Target, phosphoenolpyruvate--glycerone phosphotransferase from the Terrabacteria group: MSVGIVLVSHSAQLAAGVLEVAQQMAPGVRIVAAGGMEDGGIGTSFDTITAAVQQADDGDGDGVVLLYDLGSGYLTTETAVEFLEPELGERVTIVDTPFVEGAVSAALTASFGADRKAVVSAALEARTANGPGGVRSVDEM

Starting nanobody, numbered sequentially along the chain: QLQLVESGGGLVQAGGSMRLSCAASRNIASYVTGWHRQAPGKQRELVAKIYGGLTFYADSVKGRFTISRDNTKNTVYLQMNSLKVEDTAVYYCAAERVFLFLDYWGQGTQVTVSS

This is the structural model for those sequences.
């Protein structure tokens, strides 16, 4: 089994879309979308996040890595993790990294059977996975 | 375009060893590289893959096969030990560019394990 991944987003469609992209590099990894409110509206939901973490956890102690799309969702995410059963909460790590790039890097690394520390490190390294850095003019293309 | 050329296949007795090589036409450090195989009448299956310091093996080959990569030669290797008749297949080298859909495949090399 492998590290599970939870993708928290203010939009159910955005979370599902990022899941689709990340899954391309990581067939067999448990990736669970936790997007939007229960009624389908925009926002983050405590209950949706806690259910997603429980679903992503495989029970073997591998744990869960959680990514989020906007900083305003961090508080809801942090609160949801704090209310998990203590043993589960201890194996959940929230990673602050670009949402799409981090999800792909985390999922790819998890697909190798790497442990949670390695998955977290790979997700964080996505901050530097951009091109040469900065802005490129269309005229230079 | 990335080109991949496999070599090292052939006939080997059960219990024997064989090493496959996959030469890439350019630097492969940013690719997930690996080996797939397809036995007659079966679907192609992942055998092993390597990316950075990480390796993955299918359960059917764990402990018998070793994947490695020499970035200075742009070459991926598959060392196959304790070969079984069930390992008989066409072996394909594959590379997948991280953050892209594009994957590249070699033409395949036949491995035949005789009893």
């Amino acid at each position: 089994m492998s590290v599970g991944i939870v993708l928290v987003s203010h939009s159910a469609q955005l979370a599902a879309g990022v899941l689709e992209v990340a899954q391309q590099m990581a067939p067999g990894v448990r990736i669970v979308a936790a997007g939007g409110m229960e009624d389908g509206g925009i926002g983050t939901s405590f209950d949706t996040i806690t259910a997603a973490v429980q679903q992503a956890d495989d029970g073997d102690g591998d744990g869960v890595v959680l990514l989020y799309d906007l900083g305003s969702g961090y508080l809801t995410t942090e609160t949801a993790v704090e209310f998990l059963e203590p043993e589960l909460g201890e194996r959940v790590t929230i990673v602050d990294t670009p949402f799409v790039e981090g999800a792909v890097s985390a999922a790819l690394t998890a697909s190798f059977g790497a442990d949670r520390k390695a998955v977290v490190s790979a997700a964080l390294e996505a901050r530097t996975a951009n091109g040469p850095g900065g802005v490129r003019s269309v005229d230079e293309m | 375009q990335l080109q991949l050329v496999e070599s090292g296949g052939g006939l080997v007795q059960a219990g024997g060893s064989m090493r496959l090589s996959c030469a890439a036409s350019r630097n492969i450090a940013s690719y997930v590289t690996g080996w797939h195989r397809q036995a007659p009448g079966k679907q192609r299956e992942l055998v092993a893959k390597i990316y950075g310091g990480l390796t993955f093996y299918a359960d059917s080959v764990k402990g018998r096969f070793t994947i490695s990569r020499d970035n200075t030669k742009n070459t991926v290797y598959l060392q196959m030990n304790s070969l079984k008749v069930e390992d008989t297949a066409v072996y394909y080298c594959a590379a997948e560019r991280v953050f892209l859909f594009l994957d590249y495949w070699g033409q395949g090399t036949q491995v035949t394990v005789s009893s």

All structures and binding outcomes here were predicted by computer, not measured.

## Trial 1: V32P

Binder Val32, in CDR1, rested against target Leu108. With V32P, predicted affinity decreased, and the binder could not be placed reliably. Proline lacks a backbone NH and restricts the chain, so it may have distorted this segment.

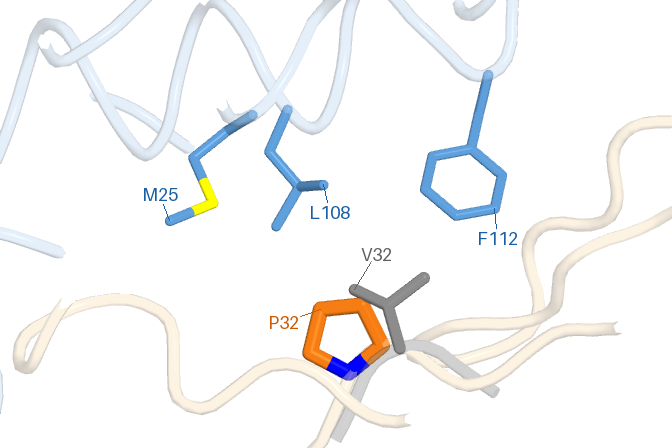
V32P is shown with the old side chain gray, the new one orange, and target Met25, Leu108 and Phe112 blue. The close-ups each come from a single predicted structure, whose polar contacts are dashed; the description keeps to bonds found in a majority of the models.

## Trial 2: L54Y

L54Y replaced a CDR2 leucine that lay against Thr109 and Phe112 on a target helix. The calculation strongly disfavored it relative to the starting design. No dependable complex emerged, perhaps because the larger, rigid ring fitted poorly there.

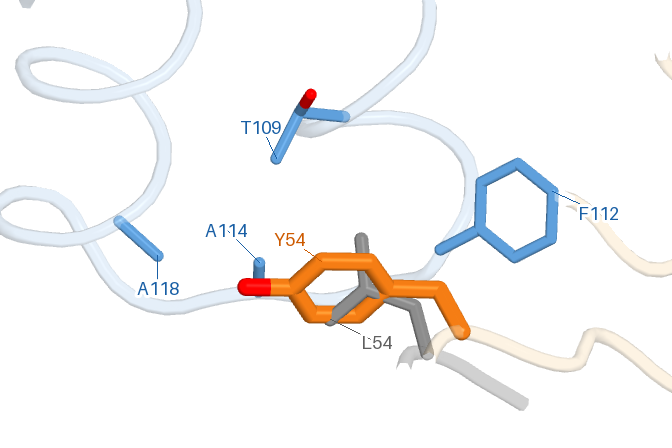
L54Y is shown with target Thr109, Phe112, Ala114 and Ala118.

## Trial 3: V32F and Y51L

V32F and Y51L changed two residues touching target Leu108, with binder Tyr51 also meeting target Phe112. The pair was computed to be highly unfavorable, leaving the starting design as the reference. The binding geometry was uncertain; crowding at position 32 and loss of the ring at 51 were both plausible causes.

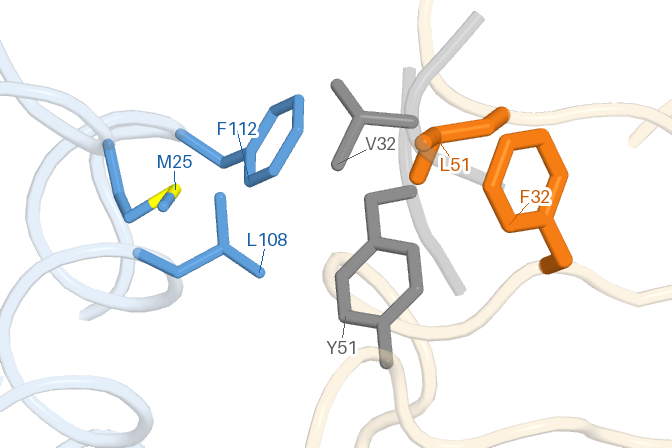
V32F and Y51L appear with target Met25, Leu108 and Phe112.

## Trial 4: G52K and F56A

G52K replaced a CDR2 glycine with no stable target contact, while F56A removed a ring that leaned on target Phe112. Predicted affinity increased, and this variant became the reference.

Binder Lys52 formed a salt bridge with target Glu125, and the small Ala56 still reached Phe112. The new charge pair was a likely contributor, although neither substitution was made alone.

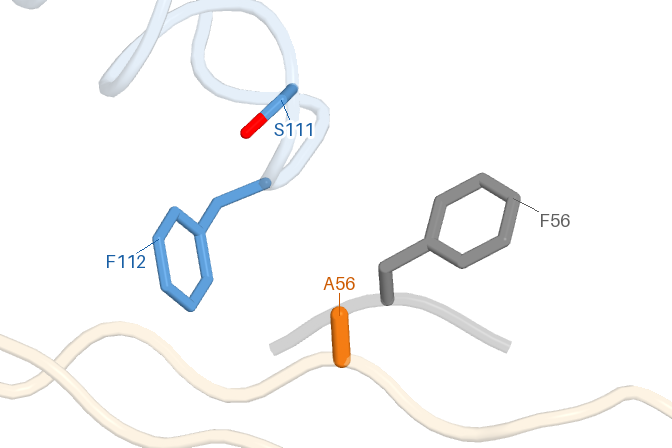
F56A is shown with target Ser111 and Phe112.

## Trial 5: K52L

K52L exchanged the lysine paired with target Glu125 for an uncharged side chain. It was disfavored by the calculation and gave no reliable placement. Leucine cannot pair with a carboxylate, so the result supported a role for the salt bridge.

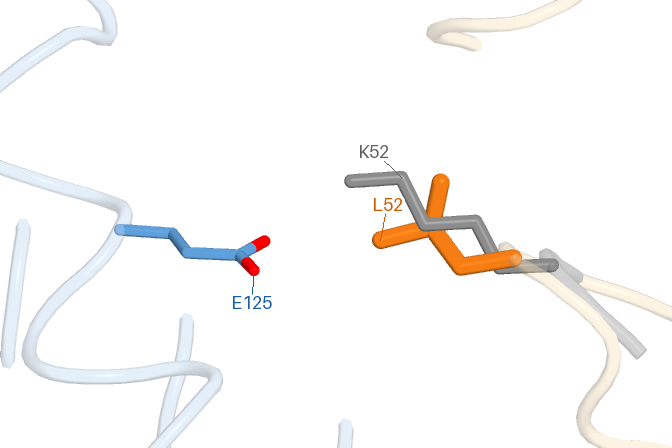
K52L appears with target Glu125.

## Trial 6: K49M and V98I

Binder Lys49 hydrogen-bonded to target Ser111 and lay against Phe112, while Val98 in CDR3 touched target Met25 and Leu108. With K49M and V98I, predicted affinity decreased sharply. The new contacts could not be established. Methionine lacks lysine's hydrogen-bonding amine, a likely cost, though added bulk at position 98 may also have mattered.

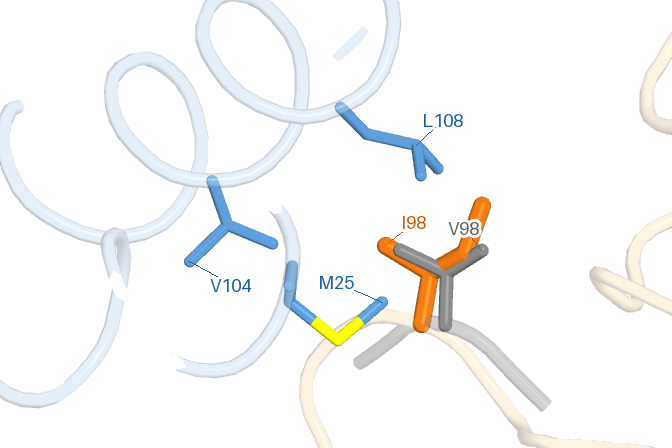
V98I is shown with target Met25, Val104 and Leu108.

## Trial 7: K49I

K49I alone replaced the lysine that engaged target Ser111 and Phe112. It was computed to be strongly unfavorable, with no convincing bound arrangement. Lysine probably suited this site because its flexible carbon chain could lie along the ring while its amine reached the serine. Isoleucine offered neither that reach nor a donor.

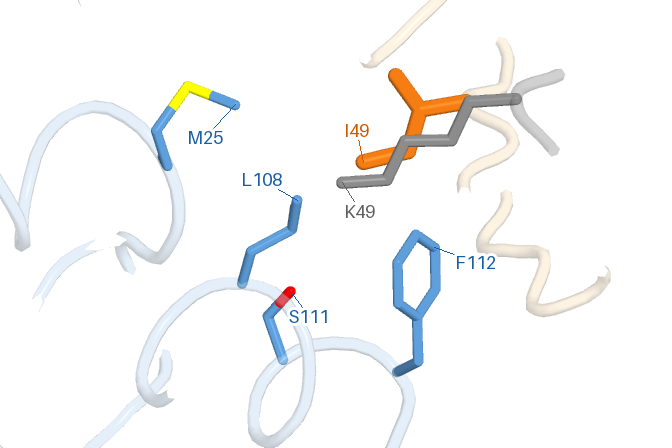
K49I appears with target Met25, Leu108, Ser111 and Phe112.

## Trial 8: T55I

T55I altered a CDR2 threonine that only grazed target Phe112. The calculation disfavored the substitution. Isoleucine made the same marginal contact, so the contacts did not explain the difference.

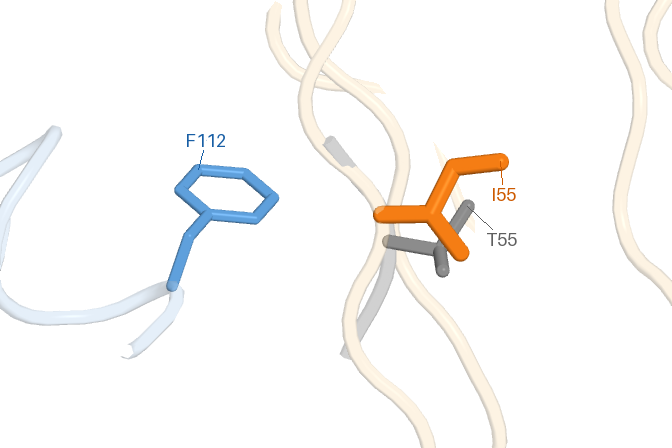
T55I is shown with target Phe112.

## Trial 9: A56L and F101L

A56L enlarged the alanine beside target Phe112, and F101L replaced a CDR3 ring spanning target Val21, Met25 and Val104. Predicted affinity decreased.

Binder Leu56 still met Phe112, but Leu101 retained only Met25 of its target partners. The hydrogen bond from binder Lys49 to target Ser111 also disappeared. Either loss could have contributed, and the two substitutions' effects could not be separated.

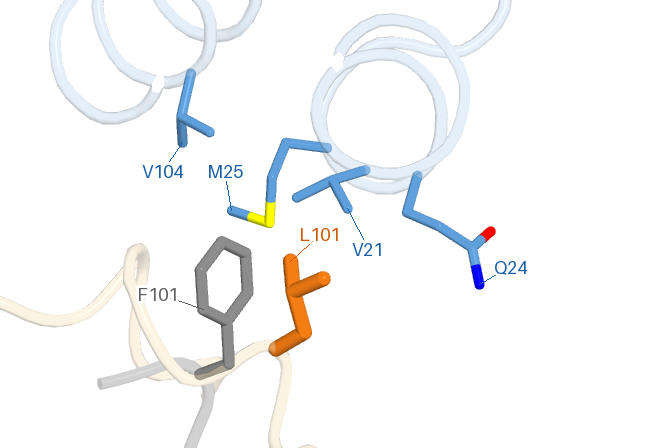
F101L appears with target Val21, Gln24, Met25 and Val104.

## Trial 10: Y51L

Y51L, now on its own, removed the CDR2 ring that contacted target Leu108 and Phe112. The calculation strongly disfavored it and yielded no trustworthy complex. Hydrophobic character alone seemed insufficient here; the broad, flat face of tyrosine probably mattered.

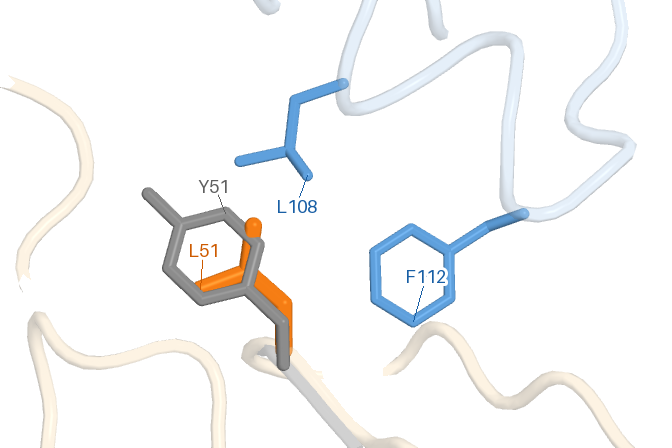
Y51L is shown with target Leu108 and Phe112.

## Trial 11: Y51G and V98I

Y51G removed the side chain facing target Leu108 and Phe112, while V98I enlarged the one against target Met25 and Leu108. Predicted affinity decreased greatly, and the binder's position was unresolved. Given trial 10, losing the tyrosine could have been enough. V98I was never tested alone, so its effect remained unknown.

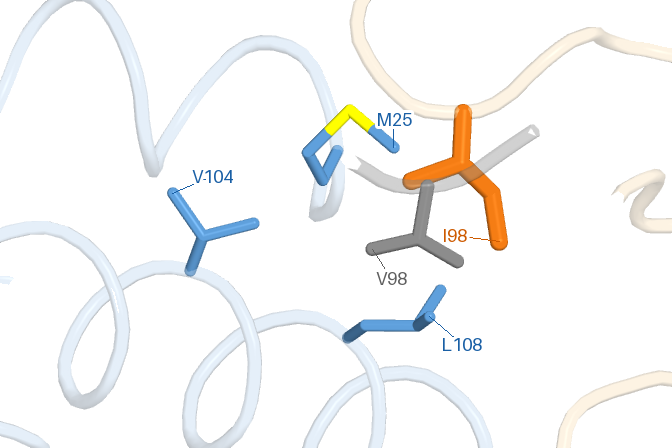
V98I appears with target Met25, Val104 and Leu108.

## Trial 12: E96T and D103T

E96T and D103T replaced two acidic CDR3 residues: Glu96 touched target Met25, and Asp103 had no lasting target contact. The pair was computed to be favorable and joined G52K and F56A in the new reference.

Binder Thr96 kept the Met25 contact, Thr103 remained unengaged, and binder Val98 lost its contact with Met25. These contacts did not account for the gain. Removing negative charge near a hydrophobic patch may have helped, but neither substitution could be credited individually.

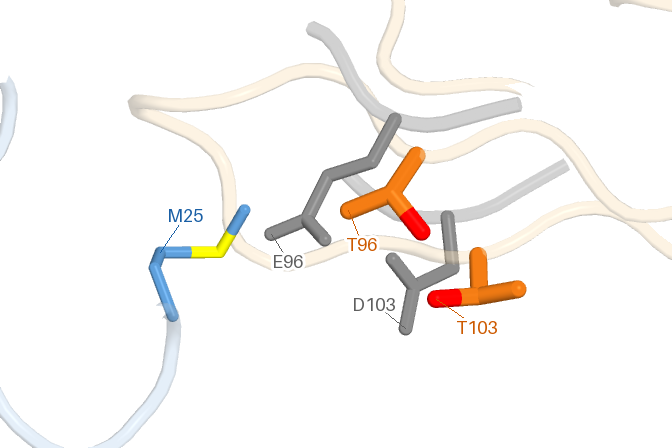
E96T and D103T are shown with target Met25.

## Trial 13: L54F and F99I

In this reference, binder Leu54 touched target Phe112 and Ala114, and binder Phe99 lay against target Glu101 and Val104. Combining L54F with F99I was disfavored by the calculation.

Phe54 additionally reached target Thr109 and Ala118, whereas Ile99 lost its predecessor's partners and merely brushed target Asn130. The CDR3 loss may have outweighed the wider CDR2 contact, or a ring at position 54 may itself have been costly, as trial 2 suggested.

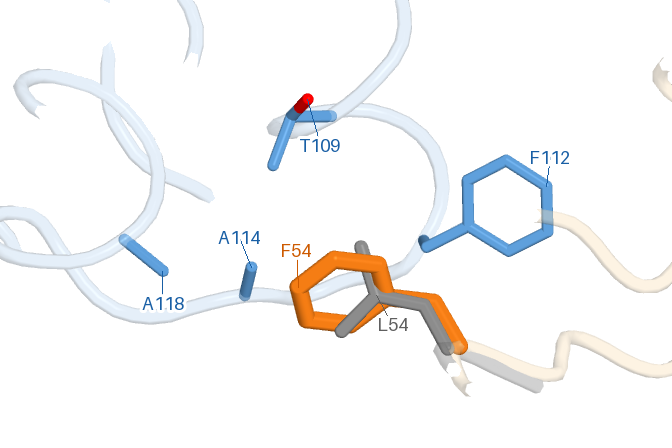
L54F appears with target Thr109, Phe112, Ala114 and Ala118.

## Trial 14: L54S and T55P

L54S replaced the leucine against target Phe112 and Ala114, and T55P replaced the threonine skimming Phe112. Together they were computed to be very unfavorable, with no well-defined binding mode. Serine probably gave up hydrophobic packing, while proline may have reshaped the CDR2 backbone.

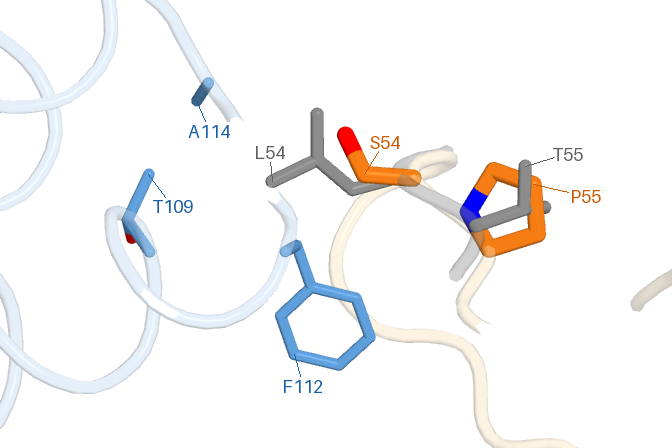
L54S and T55P are shown with target Thr109, Phe112 and Ala114.

## Trial 15: L100T

L100T changed a CDR3 leucine that had no persistent target contact. Predicted affinity increased, and the substitution was carried into the reference.

Thr100 also lacked a steady partner, but binder Val32 gained a contact with target Met25. The benefit was probably indirect, with the smaller, more polar residue perhaps letting the loops settle differently.

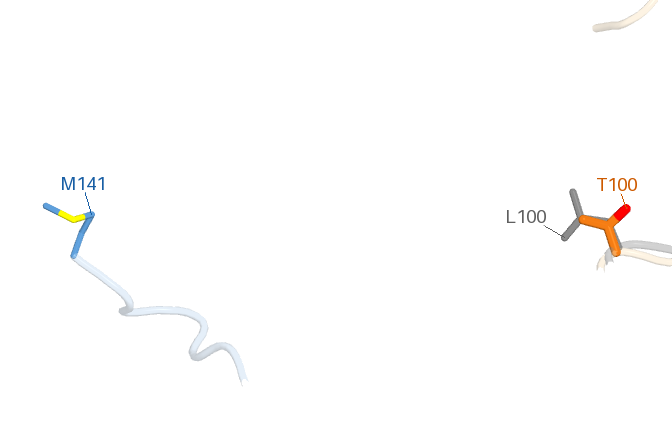
L100T appears with target Met141.

## Trial 16: L54I and T96V

L54I moved the branch point of the side chain touching target Phe112, and T96V swapped a hydroxyl for a methyl beside target Met25. The calculation disfavored the pair. Both positions kept their partners, so the contacts offered no explanation.

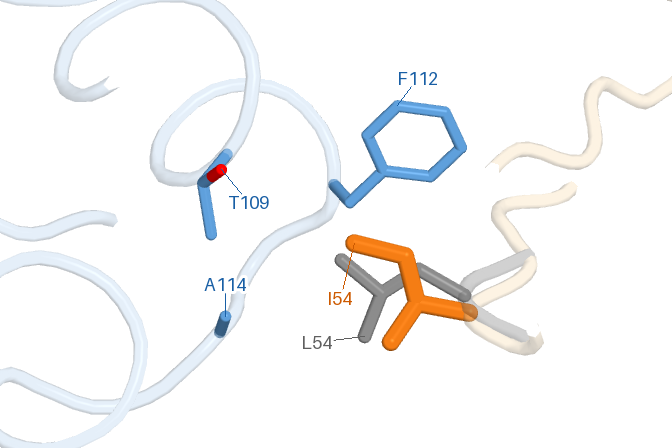
L54I is shown with target Thr109, Phe112 and Ala114.

## The highest-ranked design

The variant from trial 15 ranked highest: QLQLVESGGGLVQAGGSMRLSCAASRNIASYVTGWHRQAPGKQRELVAKIYKGLTAYADSVKGRFTISRDNTKNTVYLQMNSLKVEDTAVYYCAATRVFTFLTYWGQGTQVTVSS

It carried G52K, F56A, E96T, L100T and D103T. Its predicted affinity was far greater than that of the starting design, and its interface was modelled with moderate confidence.

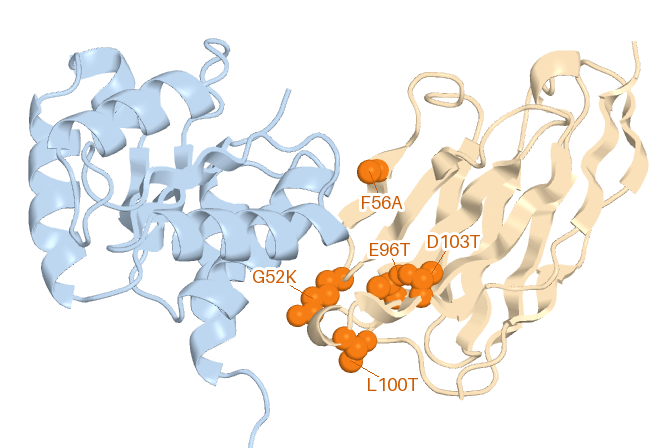
The final complex is shown with the target pale blue, the binder pale orange, and side chains differing from the start as orange spheres.

## What the predictions favored

The calculations favored covering a largely hydrophobic, helical target surface, supported by two polar contacts. In CDR2, this meant lysine at 49 to hydrogen-bond with target Ser111, lysine at 52 to pair with target Glu125, and an aromatic tyrosine at 51 across target Leu108 and Phe112. Leucine at 54 completed the packing around Phe112, with alanine sufficient at 56.

In CDR3, the favored design kept phenylalanine at 99 against target Glu101 and Val104, and at 101 against target Val21, Gln24, Met25 and Val104. Compact valines at binder positions 32 and 98 covered target Leu108, while binder Val32 and a neutral Thr96 met target Met25. Threonine also suited the noncontacting positions 100 and 103, although 96 and 103 were first changed together.

Single substitutions argued against proline at 32, isoleucine at 49 or 55, leucine at 51 or 52, and tyrosine at 54. Replacing the rings at 99 and 101 with aliphatic side chains was also disfavored by the calculation, but that evidence came only from paired substitutions.